The target is a DNA polymerase ligase N-terminal domain-containing protein from Actinoplanes.

Target sequence: MEPAFVLHDHRKPRPHFDLRLEEDGVLRSWAVPRGLPTDPARNRLAVAVPDHDLDHLTYTDADKSIADIGWWQEEDRNDKRIVFTLHGRDGSHRYALIHTDGVNWLLHRTKEQPR

Starting antibody Fv, with heavy (HC) and light (LC) chains each numbered sequentially: VH: QVQLVQSGAEVKKPGSSVKVSCKASGYTFSKYSMHWVRQAPGQGLEWIGYIKLKDGEIEYNQKFKDKATITADESTNTAYMELSSLRSEDTAVYYCARLLLALDYWGQGTLVTVSS VL: DIQMTQSPSTLSASVGDRVTITCSASSSVTLLHWYQQKPGKAPKLLIYTANMLASGVPARFSGSGSGTEFTLTISSLQPDDFATYYCHQQSGSQNTFGQGTKVEVK

In silico complex, binder last:
């Protein structure tokens, strides 16, 4: 089975999303306050947060629901960025997470998209 | 390659117990949950329970709470399920299976036959 | 606990047929998976999260549904598709399988 991802819709402490990518037996996680970008010209903030257990892939409660779930594929990686495709419920979309400073990353939707 | 290899078939008398093993390889054992599922002859699949290897959390189907005991040994990458007070109704194939999003890898199954 | 009911229990079909299997839950489920099992073999993951194909599964398999009603479809049945199919739900820590649907090739 391919590496998993989940996008959680989380209502507390304020409405935001959590993007979680399975890698090396954990869920690498970013809070993405405005969710995944839809416009290649407008990046969104992603804040790295502590890794979560794999059980969290399917976790829900009154304040946390699954906005999207599926598998992901690494396209390219270096010290500063990860280019990847999310294969979710509504199709496949390619993004880049670009490290800027400390826990701050930018989440970018690439111009080129899988068909 | 993820692989789950189970112990061999067992023939048991009513009232006895059996311990089925499931040895994992090809992945980091301590980071995934292991589930147990049974299938009586000619019947469908029935979920028994799981152990979450990271913290040792165990959950059971209430039907099996007084029948099955799930354990694991991280030093040998092996999960175990013990069935107690065996009855003829416990005759089944018992599977271990790893959970990621779903049960993506399964052991080959262990036939436990309970007869007098 | 959530009860899962599959329909039909058995179906007979010919190679090339479109096959549809349904799975109904007694209450809304969050995650629903499908497994294929051939006689004498362990189950094999086919579809996860209602509609995502597992690695190596042919594109003729598809899944759909949400809430309480889910469907597995084989668009053009092949000889290799003779098997029993199970749905499986996860809600919190609870897991439930449907009773299975046996697909027989005519």
């Amino acid at each position: 089975m391919e590496p998993a991802f989940v996008l959680h819709d989380h209502r507390k402490p304020r409405p935001h999303f959590d993007l979680r990518l399975e890698e090396d037996g954990v869920l690498r996680s970013w809070a993405v306050p405005r969710g995944l970008p839809t416009d290649p010209a407008r990046n969104r903030l992603a804040v790295a947060v502590p890794d979560h257990d794999l059980d969290h892939l399917t976790y829900t409660d009154a304040d946390k629901s699954i906005a999207d779930i599926g598998w992901w594929q690494e396209e390219d990686r270096n010290d500063k960025r990860i280019v990847f495709t999310l294969h979710g419920r509504d199709g496949s979309h390619r993004y880049a997470l670009i490290h800027t400073d400390g826990v701050n990353w930018l989440l970018h939707r690439t111009k080129e998209q899988p068909r | 390659q993820v692989q789950l290899v189970q112990s061999g078939a067992e023939v048991k008398k009513p009232g006895s117990s059996v311990k089925v093993s499931c040895k994992a390889s090809g992945y980091t054992f301590s980071k995934y949950s292991m589930h147990w599922v049974r299938q009586a002859p000619g019947q469908g699949l029935e979920w028994i329970g799981y152990i979450k290897l990271k913290d040792g959390e165990i959950e059971y189907n209430q039907k099996f709470k007084d029948k099955a005991t799930i354990t694991a040994d991280e030093s040998t990458n092996t999960a175990y399920m013990e069935l107690s007070s065996l009855r003829s109704e416990d005759t089944a194939v018992y599977y271990c299976a790893r959970l990621l999003l779903a049960l993506d890898y399964w052991g080959q199954g262990t036939l436990v036959t309970v007869s007098s | 606990d959530i009860q899962m009911t599959q329909s039909p229990s058995t179906l007979s079909a010919s190679v090339g047929d479109r096959v549809t299997i349904t799975c109904s839950a007694s209450s809304s489920v969050t995650l629903l998976h499908w497994y294929q099992q051939k006689p004498g073999k362990a189950p094999k993951l086919l579809i996860y999260t209602a509609n995502m194909l597992a690695s190596g599964v042919p594109a003729r398999f598809s899944g759909s549904g949400s809430g309480t009603e889910f469907t597995l479809t084989i668009s053009s049945l092949q000889p290799d598709d003779f098997a029993t199919y199970y749905c499986h739900q996860q809600s919190g820590s609870q897991n439930t399988f449907g009773q299975g649907t046996k697909v027989e090739v005519k």

All structures and binding effects described here are computed predictions, not measurements.

## Candidate 1

What happens when LC Q90N shortens an amide side chain in CDR-L3?

Prediction: The change is computed to be neutral. Neither LC Gln90 nor the asparagine makes lasting contact with the target, so there is probably little to gain or lose. The starting design remains the incumbent, the best design so far.

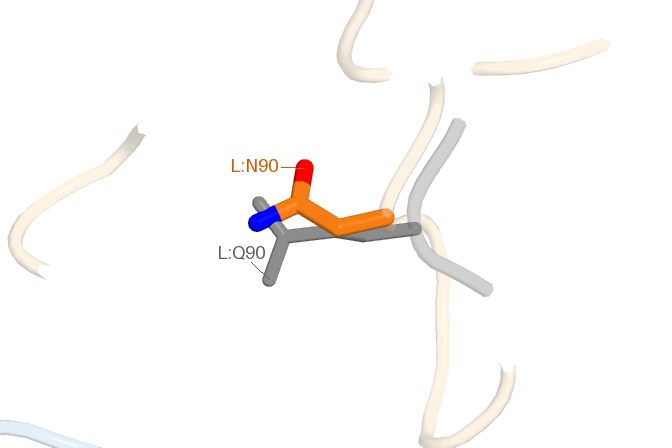
LC Q90N, with the old side chain gray and the new one orange; target residues, blue in other close-ups, are too distant to be drawn. Here and below, any dashes link polar atoms that lie close in one sampled model; the discussion ignores those that don't recur across predictions.

## Candidate 2

How does a tryptophan fare in CDR-L2, through LC N51W?

Prediction: The modelled interaction gets weaker. LC Asn51 only grazes target Arg89, and with tryptophan the antibody cannot be placed reliably on the target. The large ring may not fit here, though there are no new contacts to confirm this. The change is dropped.

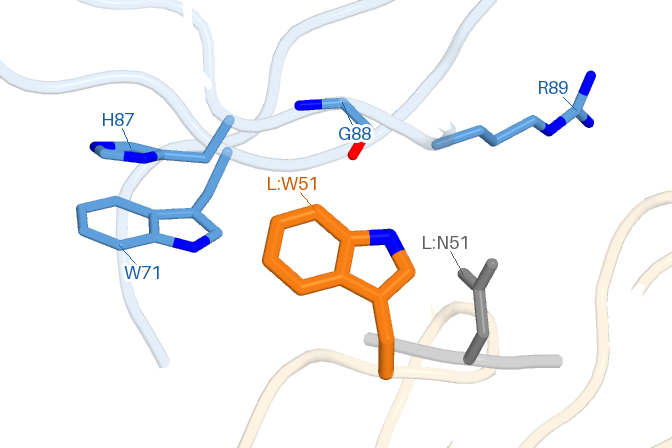
LC N51W beside target Trp71, His87, Gly88 and Arg89.

## Candidate 3

What follows from HC Y32T, which trades an aromatic ring in CDR-H1 for a small polar group?

Prediction: This candidate is expected to bind worse. HC Tyr32 rests against target Leu54, whereas the threonine version has no dependable bound structure. Threonine is plausibly too short to cover that hydrophobic helix residue, and the tyrosine stays.

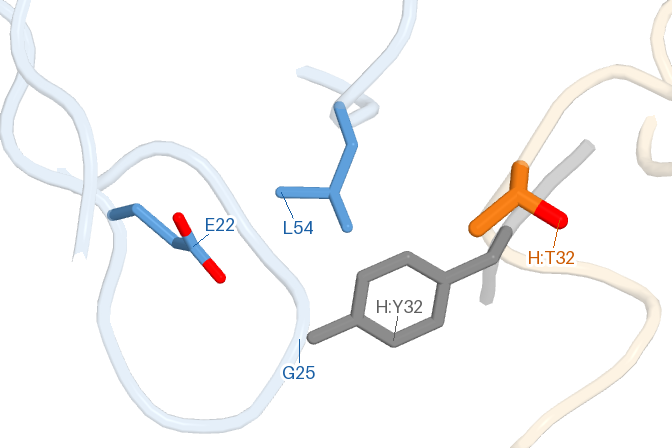
HC Y32T with target Glu22, Gly25 and Leu54.

## Candidate 4

Does a positive charge in CDR-L1, from LC L31K, make a difference?

Prediction: The computed effect is neutral. LC Leu31 lies against target Thr58, and lysine keeps that contact while adding a hydrogen bond to it.

Elsewhere, HC Lys54 gains a salt bridge to target Asp55, and HC Tyr32 and Leu100 reach target Gly25 and Glu22, respectively. However, packing is lost between HC Lys52 and target Asp55, HC Leu100 and target Met1, and LC Thr49 and target Ile69. These shifts may cancel out. The incumbent is unchanged.

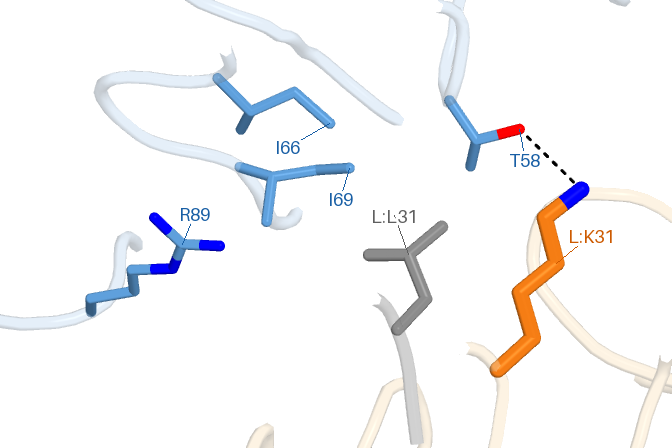
LC L31K near target Thr58, Ile66, Ile69 and Arg89.

## Candidate 5

What does HC L101Y do in CDR-H3?

Prediction: It is computed to be unfavorable. HC Leu101 sits against a hydrophobic patch formed by target Met1, Ala4, Leu57 and Ile69. With tyrosine, no convincing complex emerges, which suggests that the patch accommodates a bulky, hydroxyl-tipped ring poorly. The candidate is set aside.

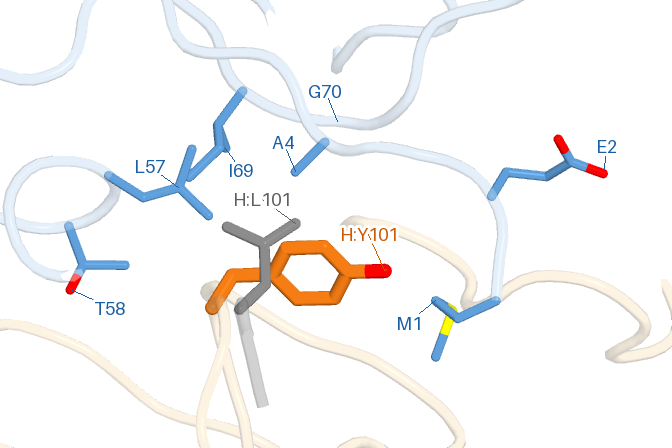
HC L101Y among target Met1, Ala4, Leu57 and Ile69.

## Candidate 6

What comes of pairing HC D104F in CDR-H3 with LC Y48M in the framework?

Prediction: The modelled interaction gets stronger. HC Asp104 touches target Met1, while the phenylalanine replacing it has no consistent partner. LC position 48 moves its contact from target Gly70 to Trp71, whose ring is a good match for a flexible methionine.

LC Met52 also picks up target Gly70 and Gly88, although HC Leu100 loses target Met1 and HC Leu101 loses target Ala4 and Leu57. This comparison cannot divide the credit between the changes. Both enter the new incumbent.

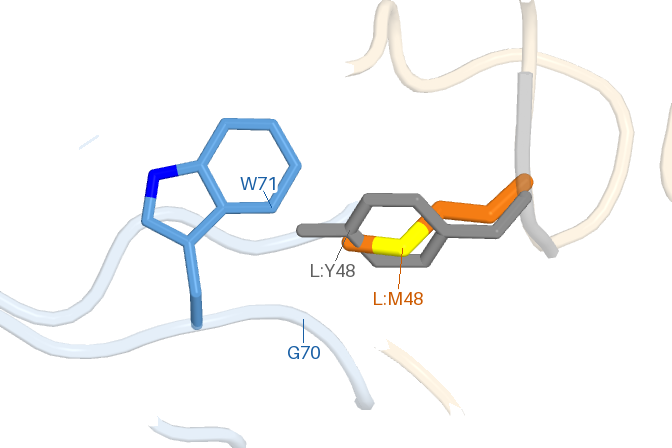
LC Y48M next to target Gly70 and Trp71.

## Candidate 7

Does the position of a side-chain branch matter, as in HC L101I?

Prediction: The change is predicted to be beneficial. In the incumbent, HC Leu101 contacts only target Ile69. Isoleucine keeps that partner and adds target Ala4, Leu57 and Gly70. Since the side chains are equal in size, shape is the likely explanation.

Nearby, HC Leu100 reaches target Ala4, HC Phe104 settles against target Met1, and HC Tyr105 hydrogen-bonds to that methionine's backbone. HC Ile101 is carried forward.

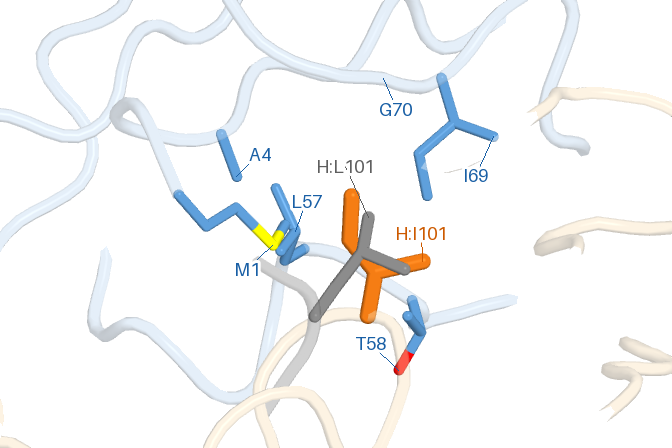
HC L101I with target Ala4, Leu57, Ile69 and Gly70.

## Candidate 8

What if HC F104D restores the original aspartate while LC Met48 stays?

Prediction: The reversal is computed to be unfavorable. Either side chain touches target Met1, but with aspartate HC Ile101 loses target Leu57. New contacts from HC Leu100 to target Glu22 and from LC Met48 to target Gly70 apparently do not compensate.

This isolates a contribution from HC Phe104 in the current design, perhaps because a nonpolar group suits the target methionine better than a carboxylate does. The phenylalanine is retained.

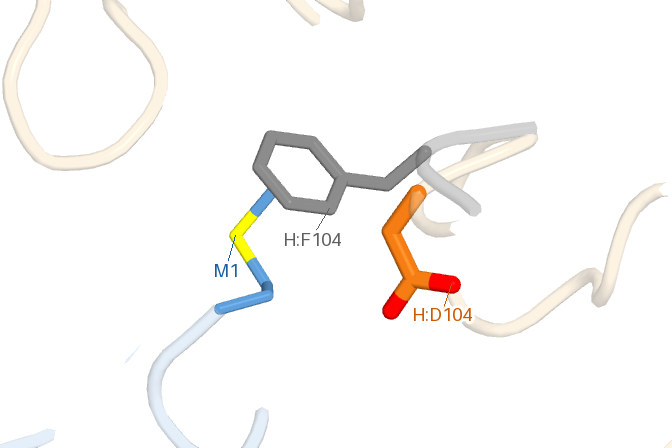
HC F104D beside target Met1.

## Candidate 9

How does leucine compare with methionine in CDR-L2, through LC M52L?

Prediction: Modelled binding is about the same. Both residues lie against target Gly70 and Trp71, and leucine exchanges target Gly88 for His87. Either nonpolar side chain seems able to cover this surface. The incumbent keeps LC Met52.

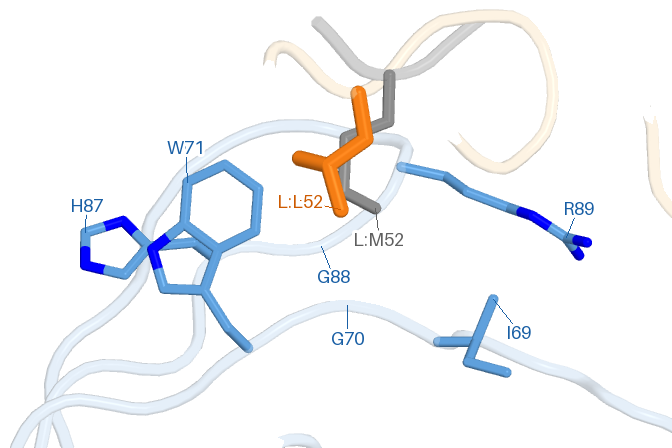
LC M52L with target Gly70, Trp71, His87 and Gly88.

## Candidate 10

What is the effect of HC F104L, an aliphatic side chain in place of the ring?

Prediction: The swap is expected to be neutral. Leucine preserves the packing against target Met1, although the hydrogen bond from HC Tyr105 to that residue's backbone disappears. Together with the aspartate result, this suggests that hydrophobicity matters more here than aromaticity. HC Phe104 stays.

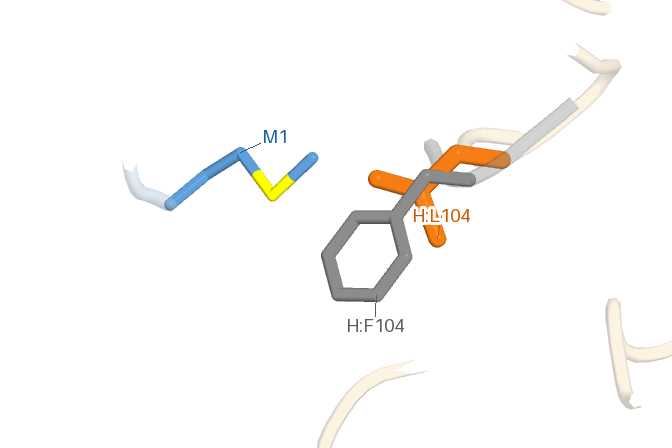
HC F104L beside target Met1.

## Candidate 11

What happens when HC L100H puts a polar ring into CDR-H3?

Prediction: This candidate is predicted to bind far better. HC Leu100 contacts target Ala4 and Leu57. Histidine holds on to both, extends to target Met1 and Glu22, and hydrogen-bonds to the glutamate. Its ring probably suits a site where an acidic group borders hydrophobic surface, since it can serve both.

The gain comes despite the loss of the HC Tyr32 hydrogen bond to target Glu22, the HC Lys52 salt bridge to target Asp55, and the HC Ile101 contact with target Leu57. The candidate becomes the incumbent.

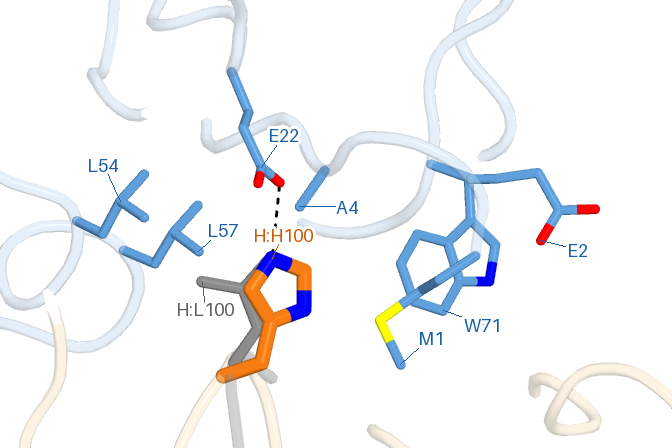
HC L100H among target Met1, Ala4, Glu22 and Leu57.

## Candidate 12

How do HC K52Y in CDR-H2 and HC H100M in CDR-H3 fare together?

Prediction: The pair is predicted to be strongly deleterious. In the incumbent, HC Lys52 lies against target Asp55, and HC His100 combines packing with its hydrogen bond to target Glu22. After the changes, the binding arrangement is too uncertain to read.

Methionine cannot replace that hydrogen bond, and tyrosine removes a positive charge beside an acidic residue. Either or both could be responsible, and neither is kept.

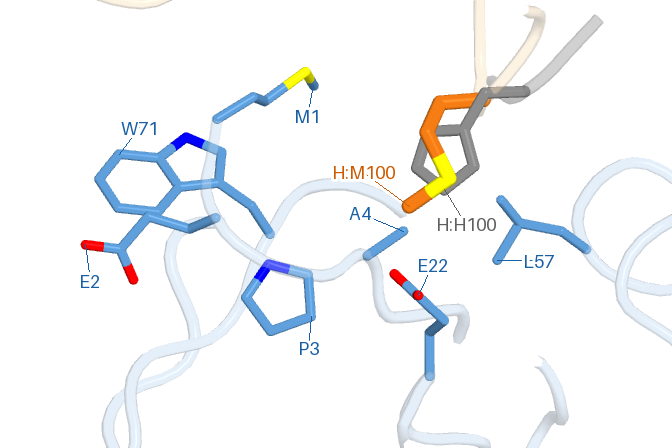
HC H100M with target Met1, Ala4, Glu22, Leu57 and Trp71.

## Candidate 13

What does another leucine-to-isoleucine change in CDR-H3, HC L99I, bring?

Prediction: The modelled interaction weakens. HC Leu99 just brushes target Thr58, and isoleucine makes no persistent contact, while HC Tyr32 regains its hydrogen bond to target Glu22. These contacts do not explain the result, though branching close to the backbone might disturb the loop. The leucine remains.

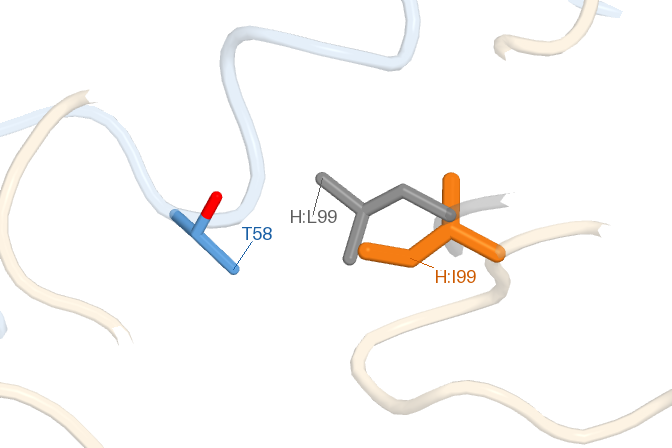
HC L99I near target Thr58.

## Candidate 14

How does the interface respond to HC I101T, which keeps the branch point and introduces a hydroxyl?

Prediction: Binding is expected to be worse. HC Ile101 contacts target Ala4, Ile69 and Gly70, of which threonine keeps only Ile69. Being smaller and more polar, it probably covers the patch less well, so branching alone seems insufficient. The incumbent stands.

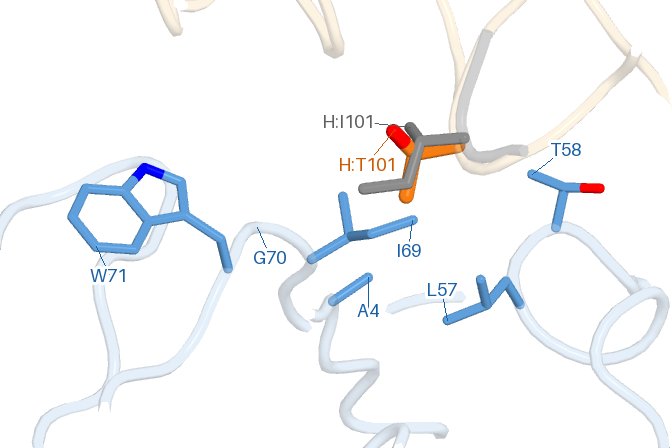
HC I101T with target Ala4, Leu57, Ile69 and Gly70.

## Candidate 15

What results from LC T30Q, a longer polar side chain in CDR-L1?

Prediction: The change is computed to be favorable. LC Thr30 scarcely reaches target Arg89. Glutamine lies against target Thr60 and Ser65 and hydrogen-bonds to the backbone of target Ile66, while its own backbone bonds to target Arg89. The extra length likely brings its amide within range of partners that threonine misses. The change is kept.

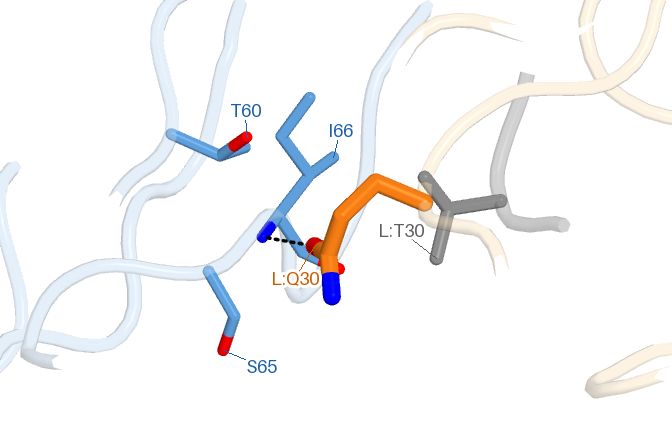
LC T30Q beside target Thr60, Ser65 and Ile66.

## The final design and what the target wants

Candidate 15 is the best overall and is predicted to bind far better than the starting antibody. It carries HC L100H, L101I and D104F, with LC T30Q and Y48M.

Final sequence: VH: QVQLVQSGAEVKKPGSSVKVSCKASGYTFSKYSMHWVRQAPGQGLEWIGYIKLKDGEIEYNQKFKDKATITADESTNTAYMELSSLRSEDTAVYYCARLHIALFYWGQGTLVTVSS VL: DIQMTQSPSTLSASVGDRVTITCSASSSVQLLHWYQQKPGKAPKLLIMTANMLASGVPARFSGSGSGTEFTLTISSLQPDDFATYYCHQQSGSQNTFGQGTKVEVK

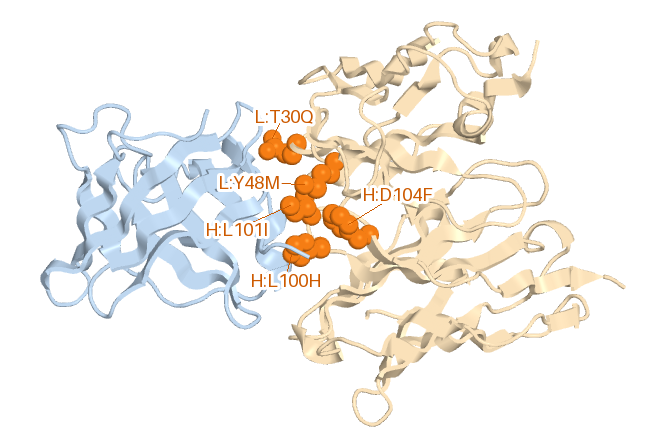
The final complex, with the target pale blue, the binder pale orange and the side chains that differ from the start as orange spheres.

The predictions favor an interface centred on CDR-H3, covering target Met1, Ala4, Leu57, Ile69 and Trp71. At HC 100 they favor histidine, which packs while hydrogen-bonding to target Glu22. HC 101 does best with a medium-sized hydrophobic side chain, isoleucine ahead of leucine. HC 104 prefers a nonpolar partner for target Met1, with phenylalanine and leucine about equal.

Around this centre, the models favor glutamine at LC 30, reaching the backbone of target Ile66, and retain HC Tyr32 against target Leu54. LC 52 accepts methionine or leucine. LC Met48 meets target Trp71 and HC Lys52 meets target Asp55, but neither position is tested alone.

The predictions argue against tyrosine or threonine at HC 101, aspartate at HC 104, threonine at HC 32, isoleucine at HC 99, tryptophan at LC 51 and, most strongly, HC K52Y combined with H100M. As LC L31K suggests, a new hydrogen bond is best weighed against whatever shifts across the rest of the modelled interface.